A minibinder for a bacterial GIY-YIG nuclease family protein

The starting design is a 71-residue minibinder that meets its target, a bacterial GIY-YIG nuclease family protein, with a loop, its fourth strand and a helix.

Starting design: MIYEGEGITIKMEELSRVNGVITFRVRPLDPNIPEELRFPLDVSDSATEEEIIDFADNFVRVFRMYIKQNQ

Target: MEEIDNLFKSSKFLEGNCSGIYFLFDGNELVYIGKGWNCLLRIAEHTRKDSDKKFTSWNYISINDINEYNRIEKELIKKHNPKYNKTHNNQKDTIQ

Structure prediction before any mutation:
């Protein structure tokens, strides 16, 4: 969690641009990491009643390069393994 | 368009309509929400008013949550 708090401190909201990586929290627990060209739209979709994610707060960090936020999001998910990132629809366990 | 929900008012202004896409500026009209949190939203030019209102309703929940977490 300290790594992610440091990312928030070093990142600032950019007017008109919310591309990057977003984070959902339930209390103090990091429960989901996502990405997109419009993080606020992605977070908004997760607030809908049909969402399987329960969270009480959010944040995002701005990253304009799609290759960069794809790479960083993958690294953060692997490192932190949030509970909602463990859901697999048709995915295989590639590490096993 | 002006939408109010969760005690939050937002304005959705059409900025452009090009190649079958409408770009709105989503702007919270609340002094407790940073000005930087306004953003563009691209929707199909075939989107109904009801679909656009649904987007607006989702956004007021995001902004309400932001205010609550920063109190």
């Amino acid at each position: 969690m300290e790594e992610i708090d440091n990312l928030f401190k070093s990142s600032k909201f950019l007017e008109g641009n919310c591309s990057g990586i977003y984070f959902l929290f339930d209390g103090n627990e990091l429960v989901y990491i996502g990405k997109g060209w419009n993080c606020l739209l992605r977070i908004a979709e997760h607030t809908r009643k049909d969402s399987d994610k329960k969270f009480t707060s959010w944040n995002y960090i701005s990253i304009n390069d799609i290759n960069e936020y794809n790479r960083i999001e993958k690294e953060l998910i692997k490192k932190h393994n949030p509970k909602y990132n463990k859901t697999h629809n048709n995915q295989k366990d590639t590490i096993q | 368009m002006i939408y109010e929900g969760e005690g939050i008012t937002i304005k959705m202004e059409e900025l452009s309509r090009v190649n079958g896409v409408i770009t709105f500026r989503v702007r919270p009209l609340d002094p407790n929400i940073p000005e930087e949190l306004r953003f563009p939203l691209d929707v199909s030019d075939s989107a109904t008013e009801e679909e656009i209102i649904d987007f607006a309703d989702n956004f007021v929940r995001v902004f309400r949550m932001y205010i609550k977490q920063n109190q």

The binder's loop and strand lie along target Phe13 to Cys18 and Asn38. Its helix crosses the target helix bearing Leu41 and Ala44 and reaches the strand around target Trp58. All structures and binding effects here are computed, not measured. Each step changes the running best, initially the starting design, and is compared with it. Changes always name binder residues.

Q: Strand residue Pro40 touches target Gly16 and hydrogen-bonds through its backbone to target Asn38; Val21 and Glu35 make no lasting contact. Does Val21→Ile/Glu35→Asn/Pro40→Ile make the binder stickier?

A: Yes, stickier in the prediction, and this becomes the running best. Ile40 keeps proline's contacts, Asn35 grazes target Glu15, and binder Leu37 gains target Trp58, while binder Glu36 and Tyr66 lose target Glu15 and Phe13, respectively. Isoleucine suits strands, which may help, but no change is isolated.

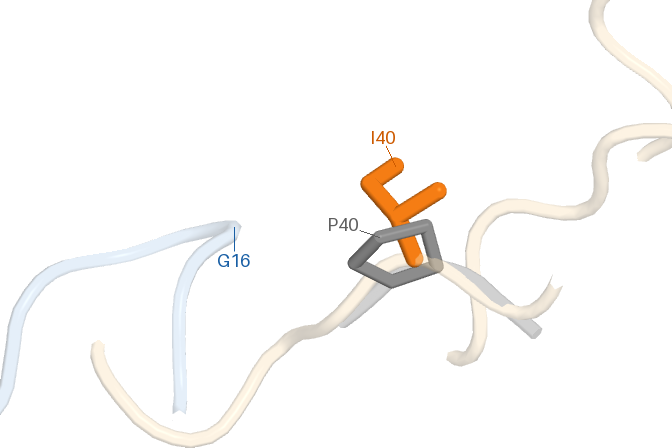
Pro40→Ile beside target Gly16, with the old side chain gray, the new one orange and target residues blue. Only one of the repeated predictions is pictured each time, with dashes for its possible hydrogen bonds; the text counts only contacts that most of the models share.

Q: In the binder's helix, Phe55 rests on target Leu41, and Arg61 hydrogen-bonds to target Thr47 near target Arg48. What is the expected outcome of Phe55→Met/Arg61→Phe?

A: Likely greatly impaired. No reliable bound arrangement emerges, so contacts cannot show which change matters.

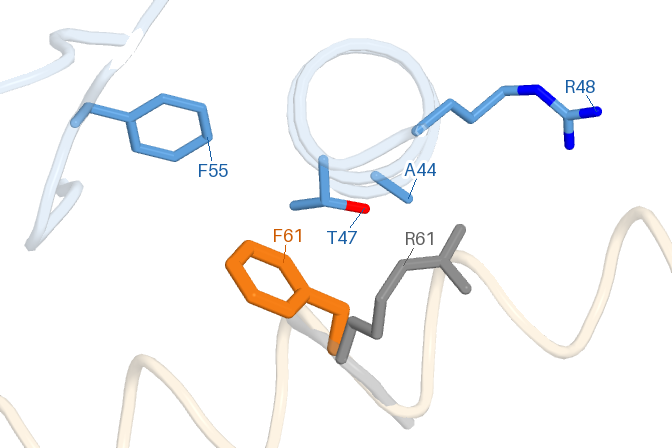
Arg61→Phe, laid onto the earlier design's pose, near target Thr47 and Arg48.

Q: Binder Phe39 contacts target Cys18, Asn38 and Leu40, binder Leu41 meets target Leu41, and binder Tyr66 meets target Trp58. Is Phe39→Gln/Leu41→Ser/Tyr66→Leu a weaker or stronger partner?

A: Much weaker, the prediction suggests. Gln39 keeps target Cys18 and Leu40, and Leu66 keeps target Trp58. Ser41 hydrogen-bonds to target Asn38, but binder Ile40 loses its bond there. Polar side chains probably cover this greasy patch poorly.

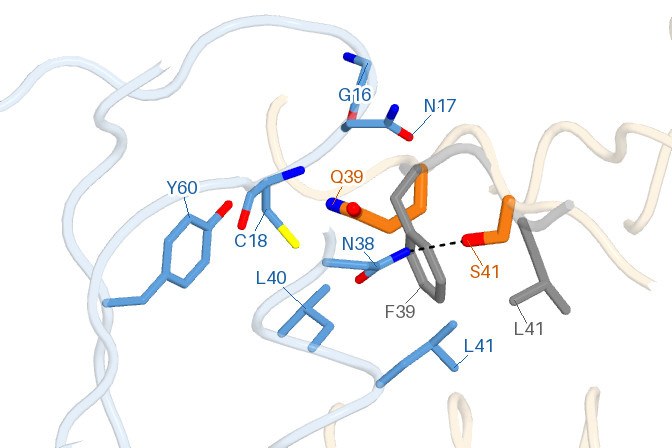
Phe39→Gln/Leu41→Ser near target Cys18, Asn38, Leu40 and Leu41.

Q: Binder Arg61 leans on and hydrogen-bonds to target Thr47, close to the like charge of target Arg48. Is Arg61→Glu positive, negative or null for predicted affinity?

A: Negative, most likely. Glu61 still touches target Thr47 but forms neither that hydrogen bond nor a salt bridge to target Arg48. Arginine's reach and hydrogen bonding apparently outweigh the repulsion.

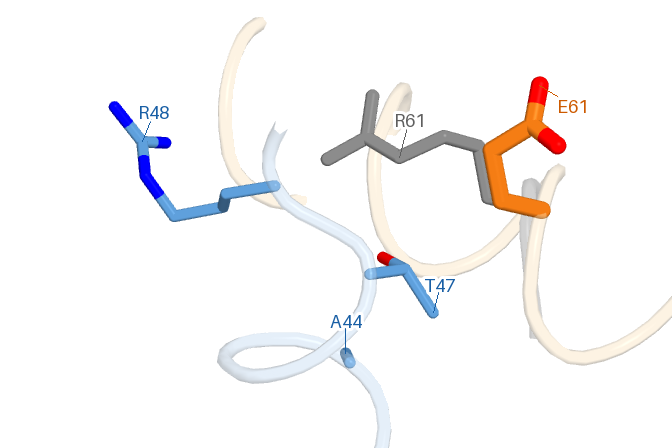
Arg61→Glu near target Ala44, Thr47 and Arg48.

Q: Binder Phe39 sits against target Cys18, Asn38 and Leu40, and binder Val62 against target Ile43, Ala44 and Trp58. Is binding worse or better with Phe39→Tyr/Val62→Ile?

A: Predicted to be far worse, with no dependable placement on the target. Both changes add only a little bulk, so one or both sites may be tight.

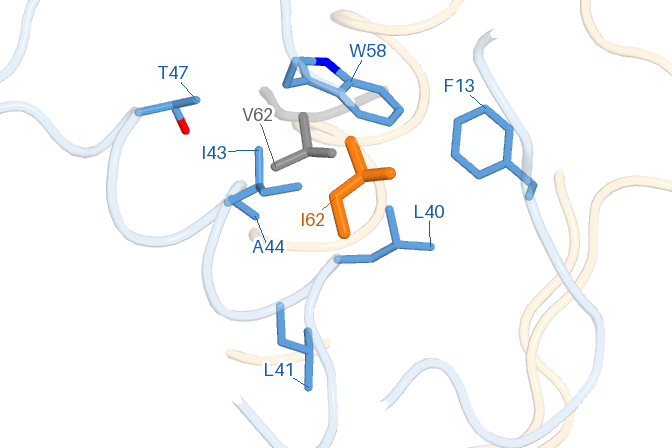
Val62→Ile among target Ile43, Ala44 and Trp58.

Q: Binder Ile40 contacts target Gly16 and Asn38, while binder Met65 spans target Phe55 to Trp58. Does Ile40→Thr/Met65→Ile make the binder stickier?

A: No, less sticky as modelled. Thr40 adds hydrogen bonds to target Gly16, but binder Arg38 loses its backbone bond there, and Ile65 misses target Thr56. The new bonds may merely replace an old one while loop packing loosens: binder Glu36 and Leu37 lose target Phe13 and Tyr60, respectively.

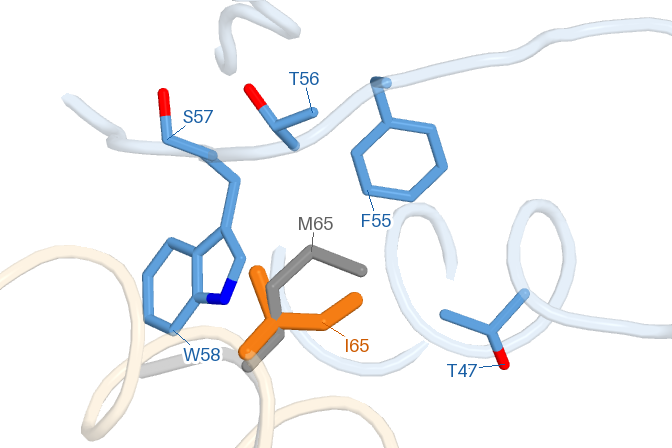
Met65→Ile beside target Phe55 to Trp58.

Q: Binder Ile40 adjoins target Gly16 and Asn38, binder Ala47 has no stable contact, and binder Phe59 covers target Leu41 and Ala44. What outcome is expected of Ile40→Pro/Ala47→Met/Phe59→His?

A: Likely severely impaired, and the complex is too uncertain to read. The starting design docks with Pro40, so suspicion falls more on the others, particularly a polar histidine facing a nonpolar surface.

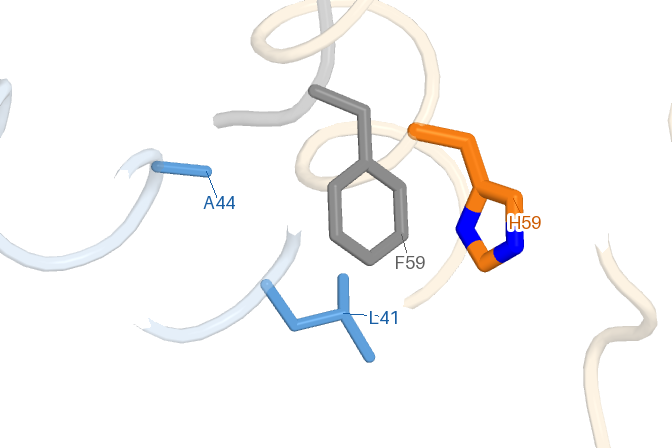
Phe59→His beside target Leu41 and Ala44.

Q: Binder Asp54 forms a salt bridge with target Arg48, and binder Tyr66 lies on target Trp58. Is Asp54→Gln/Tyr66→Met a weaker or stronger partner?

A: Far weaker, it appears from the computation, which finds no trustworthy pose. Giving up the charge pair, the aromatic ring or both could be responsible.

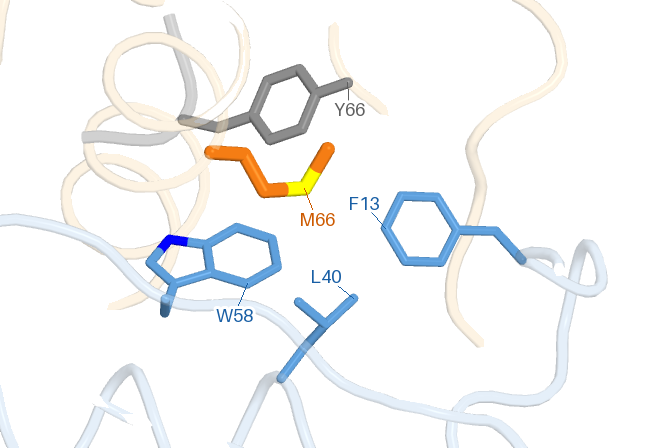
Tyr66→Met, laid onto the earlier design's pose, near target Phe13, Leu40 and Trp58.

Q: Binder Leu37 nestles against target Phe13, Trp58 and Tyr60. Binder Asn58 touches target Ala44 and hydrogen-bonds to target Arg48, while binder Phe59 covers target Leu41 and Ala44. How does Leu37→Lys/Asn58→His/Phe59→Ile rate for predicted affinity?

A: Strongly negative, most likely. No convincing complex forms. Placing lysine's charge in an aromatic cluster is one plausible cause among several.

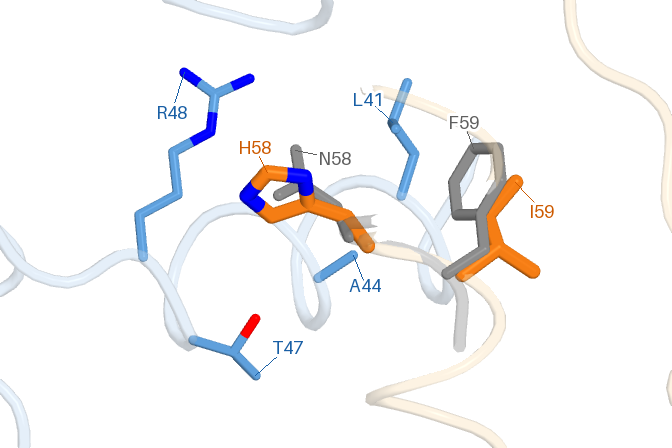
Asn58→His/Phe59→Ile near target Leu41, Ala44 and Arg48.

Q: Binder Glu36 touches target Phe13, binder Leu37 meets target Phe13, Trp58 and Tyr60, and binder Ile40 contacts target Gly16 and Asn38. Is binding worse or better with Glu36→Met/Leu37→Val/Ile40→Gln?

A: Much worse, by prediction. Met36 and Gln40 preserve their predecessors' contacts, but Val37 only brushes target Phe13, and binder Arg38 loses its backbone bond to target Gly16. Valine seems too short to fill the aromatic cluster.

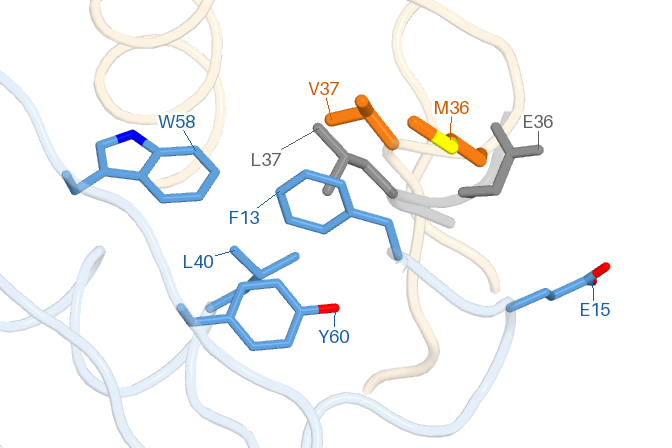
Glu36→Met/Leu37→Val near target Phe13, Trp58 and Tyr60.

Q: Binder Glu36 rests on target Phe13; binder Gln69 touches target Ser57 and hydrogen-bonds to the backbone of target Trp58. Does Glu36→Asp/Gln69→Arg make the binder stickier?

A: No, it is computed to be far less sticky. Arg69 retains glutamine's contacts, but Asp36 loses hold of the target, and binder Leu37, Arg38 and Phe39 shed contacts too. The shorter side chain may unsettle the loop.

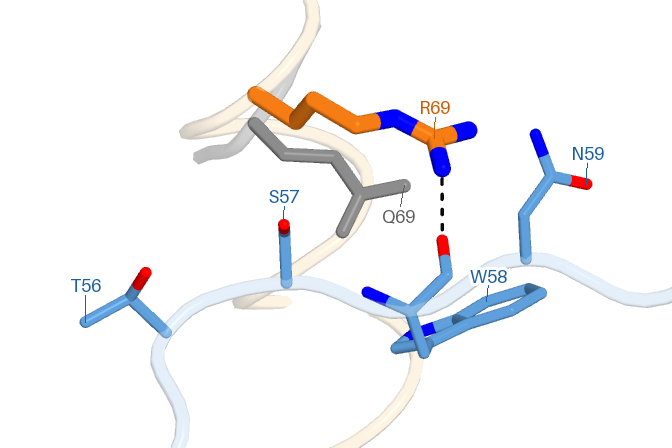
Gln69→Arg beside target Ser57 and Trp58.

Q: Binder Asn58 meets target Ala44 and hydrogen-bonds to target Arg48, and binder Gln69 meets target Ser57 and bonds to target Trp58. What is the expected outcome of Asn58→Arg/Gln69→Tyr?

A: Likely impaired. Arg58 gains a salt bridge to target Glu45 but sets its charge near target Arg48, while Tyr69 keeps only target Ser57. Both hydrogen bonds vanish, which the new bridge apparently cannot offset.

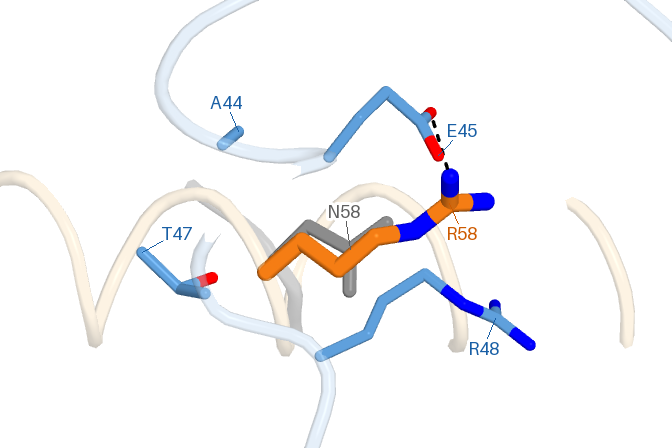
Asn58→Arg near target Ala44, Glu45 and Arg48.

Q: Binder Val62 tucks against target Ile43, Ala44 and Trp58, its backbone hydrogen-bonding to that tryptophan. Is Val62→Lys a weaker or stronger partner?

A: Much weaker in the model, with no credible docking. A long, charged side chain probably cannot fit this small nonpolar hollow.

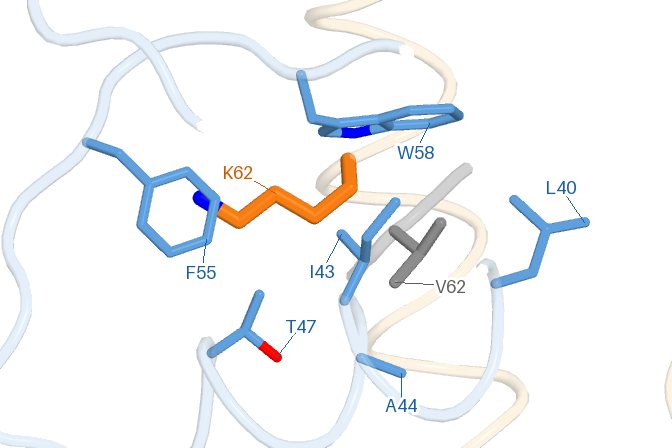
Val62→Lys among target Ile43, Ala44 and Trp58.

Q: Binder Arg38 makes a salt bridge with target Glu15 and a backbone bond with target Gly16. Binder Met65 spans target Phe55 to Trp58, and binder Tyr66 also meets that tryptophan. How does Arg38→Trp/Met65→Ile/Tyr66→Ile rate for predicted affinity?

A: Sharply negative, most likely. The binder's position becomes uncertain, leaving no contacts to explain the drop or divide the blame.

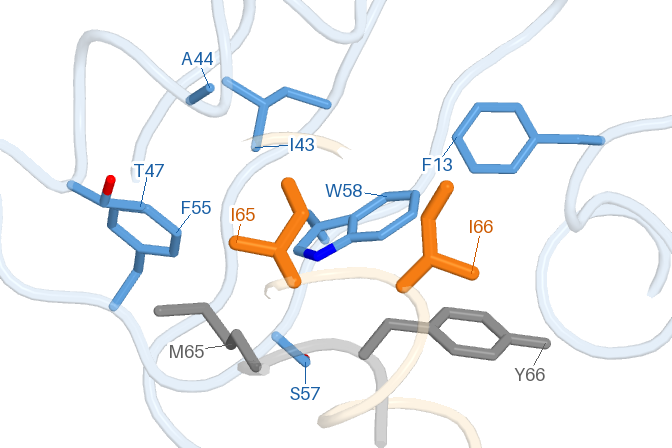
Met65→Ile/Tyr66→Ile near target Phe55, Ser57 and Trp58.

Q: The ring of binder Phe39 lies against target Cys18, Asn38 and Leu40. Is binding worse or better with Phe39→Leu?

A: Worse, the prediction says. Leu39 touches only target Gly16, and neighboring Arg38 loses its hold on target Glu15 and Gly16. Being hydrophobic seems insufficient here; phenylalanine's shape probably seats this stretch.

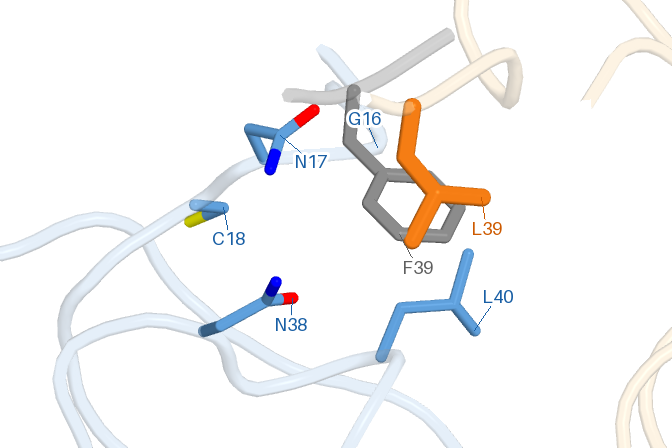
Phe39→Leu near target Gly16, Cys18, Asn38 and Leu40.

Q: Neither Lys11, in the binder's second strand, nor Val60, in its helix, makes lasting target contact. Does Lys11→Glu/Val60→Ala make the binder stickier?

A: Yes, stickier as computed, and it becomes the running best. Neither new residue engages the target, and binder Met65 loses target Thr56 and Ser57, so contacts do not explain the gain. An effect on the binder's own fold is possible, since alanine favors helices.

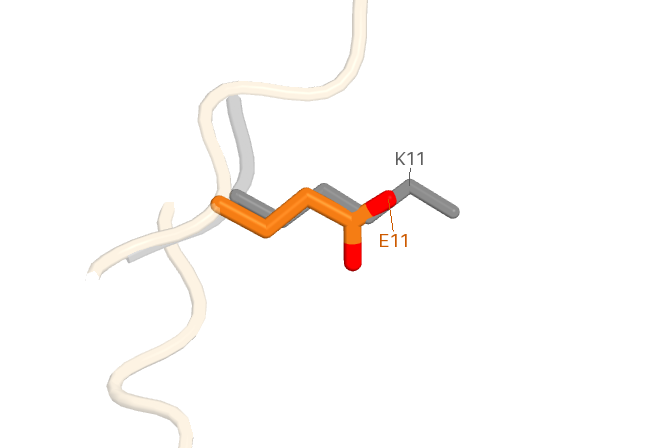
Lys11→Glu, with no target residue close enough to be drawn.

Q: In the binder's loop, Arg38 lies on target Glu15, forms a salt bridge with it and bonds backbone to backbone with target Gly16. What is the expected outcome of Arg38→Thr?

A: Likely improved, and the change is kept. Thr38 gives up the salt bridge but retains the packing and backbone bond. Compact, branched threonine may steady an extended backbone, and in this design binder Arg27 pairs with target Glu15 instead.

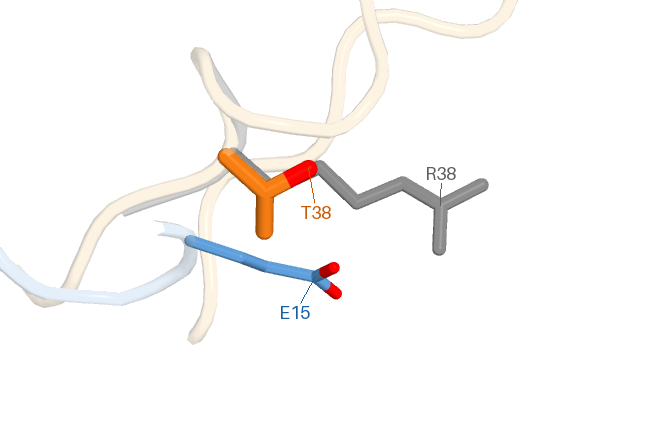
Arg38→Thr beside target Glu15.

The overall best carries Lys11→Glu/Val21→Ile/Glu35→Asn/Arg38→Thr/Pro40→Ile/Val60→Ala. It is predicted to bind far better than the starting design, with a confidently modelled interface.

Final design: MIYEGEGITIEMEELSRVNGIITFRVRPLDPNIPNELTFILDVSDSATEEEIIDFADNFARVFRMYIKQNQ

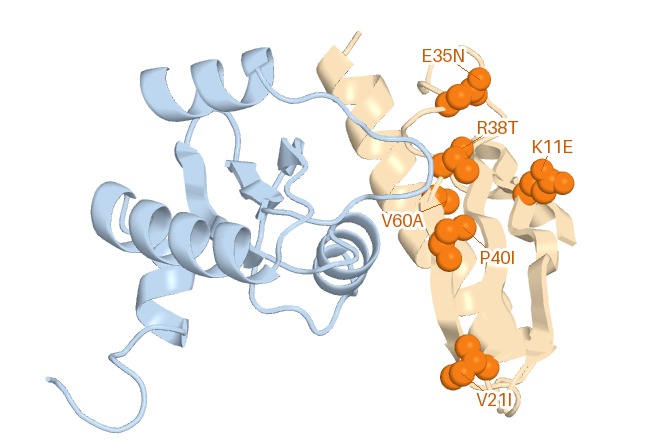
The whole final complex, with the target pale blue, the binder pale orange and side chains that differ from the start as orange spheres.

The predictions favor a closely fitted nonpolar core with polar edges. Single changes give the clearest guidance: the binder does best with phenylalanine at 39 against target Cys18 and Leu40, small nonpolar valine at 62 beside target Trp58, hydrogen-bonding arginine at 61 by target Thr47, and compact threonine at 38, with its backbone bonded to target Gly16.

Grouped changes suggest, less firmly, keeping binder Glu36 and Leu37 at the aromatic cluster around target Phe13, binder Ile40 by target Gly16, and binder Leu41, Phe55 and Phe59 over target Leu41. They also support binder Met65, Tyr66 and Gln69 around target Trp58, and binder Asp54 and Asn58 facing target Arg48. The predictions disfavor putting charge or polarity in the core, shortening the loop's packing side chains, and trading existing hydrogen bonds for a hoped-for salt bridge.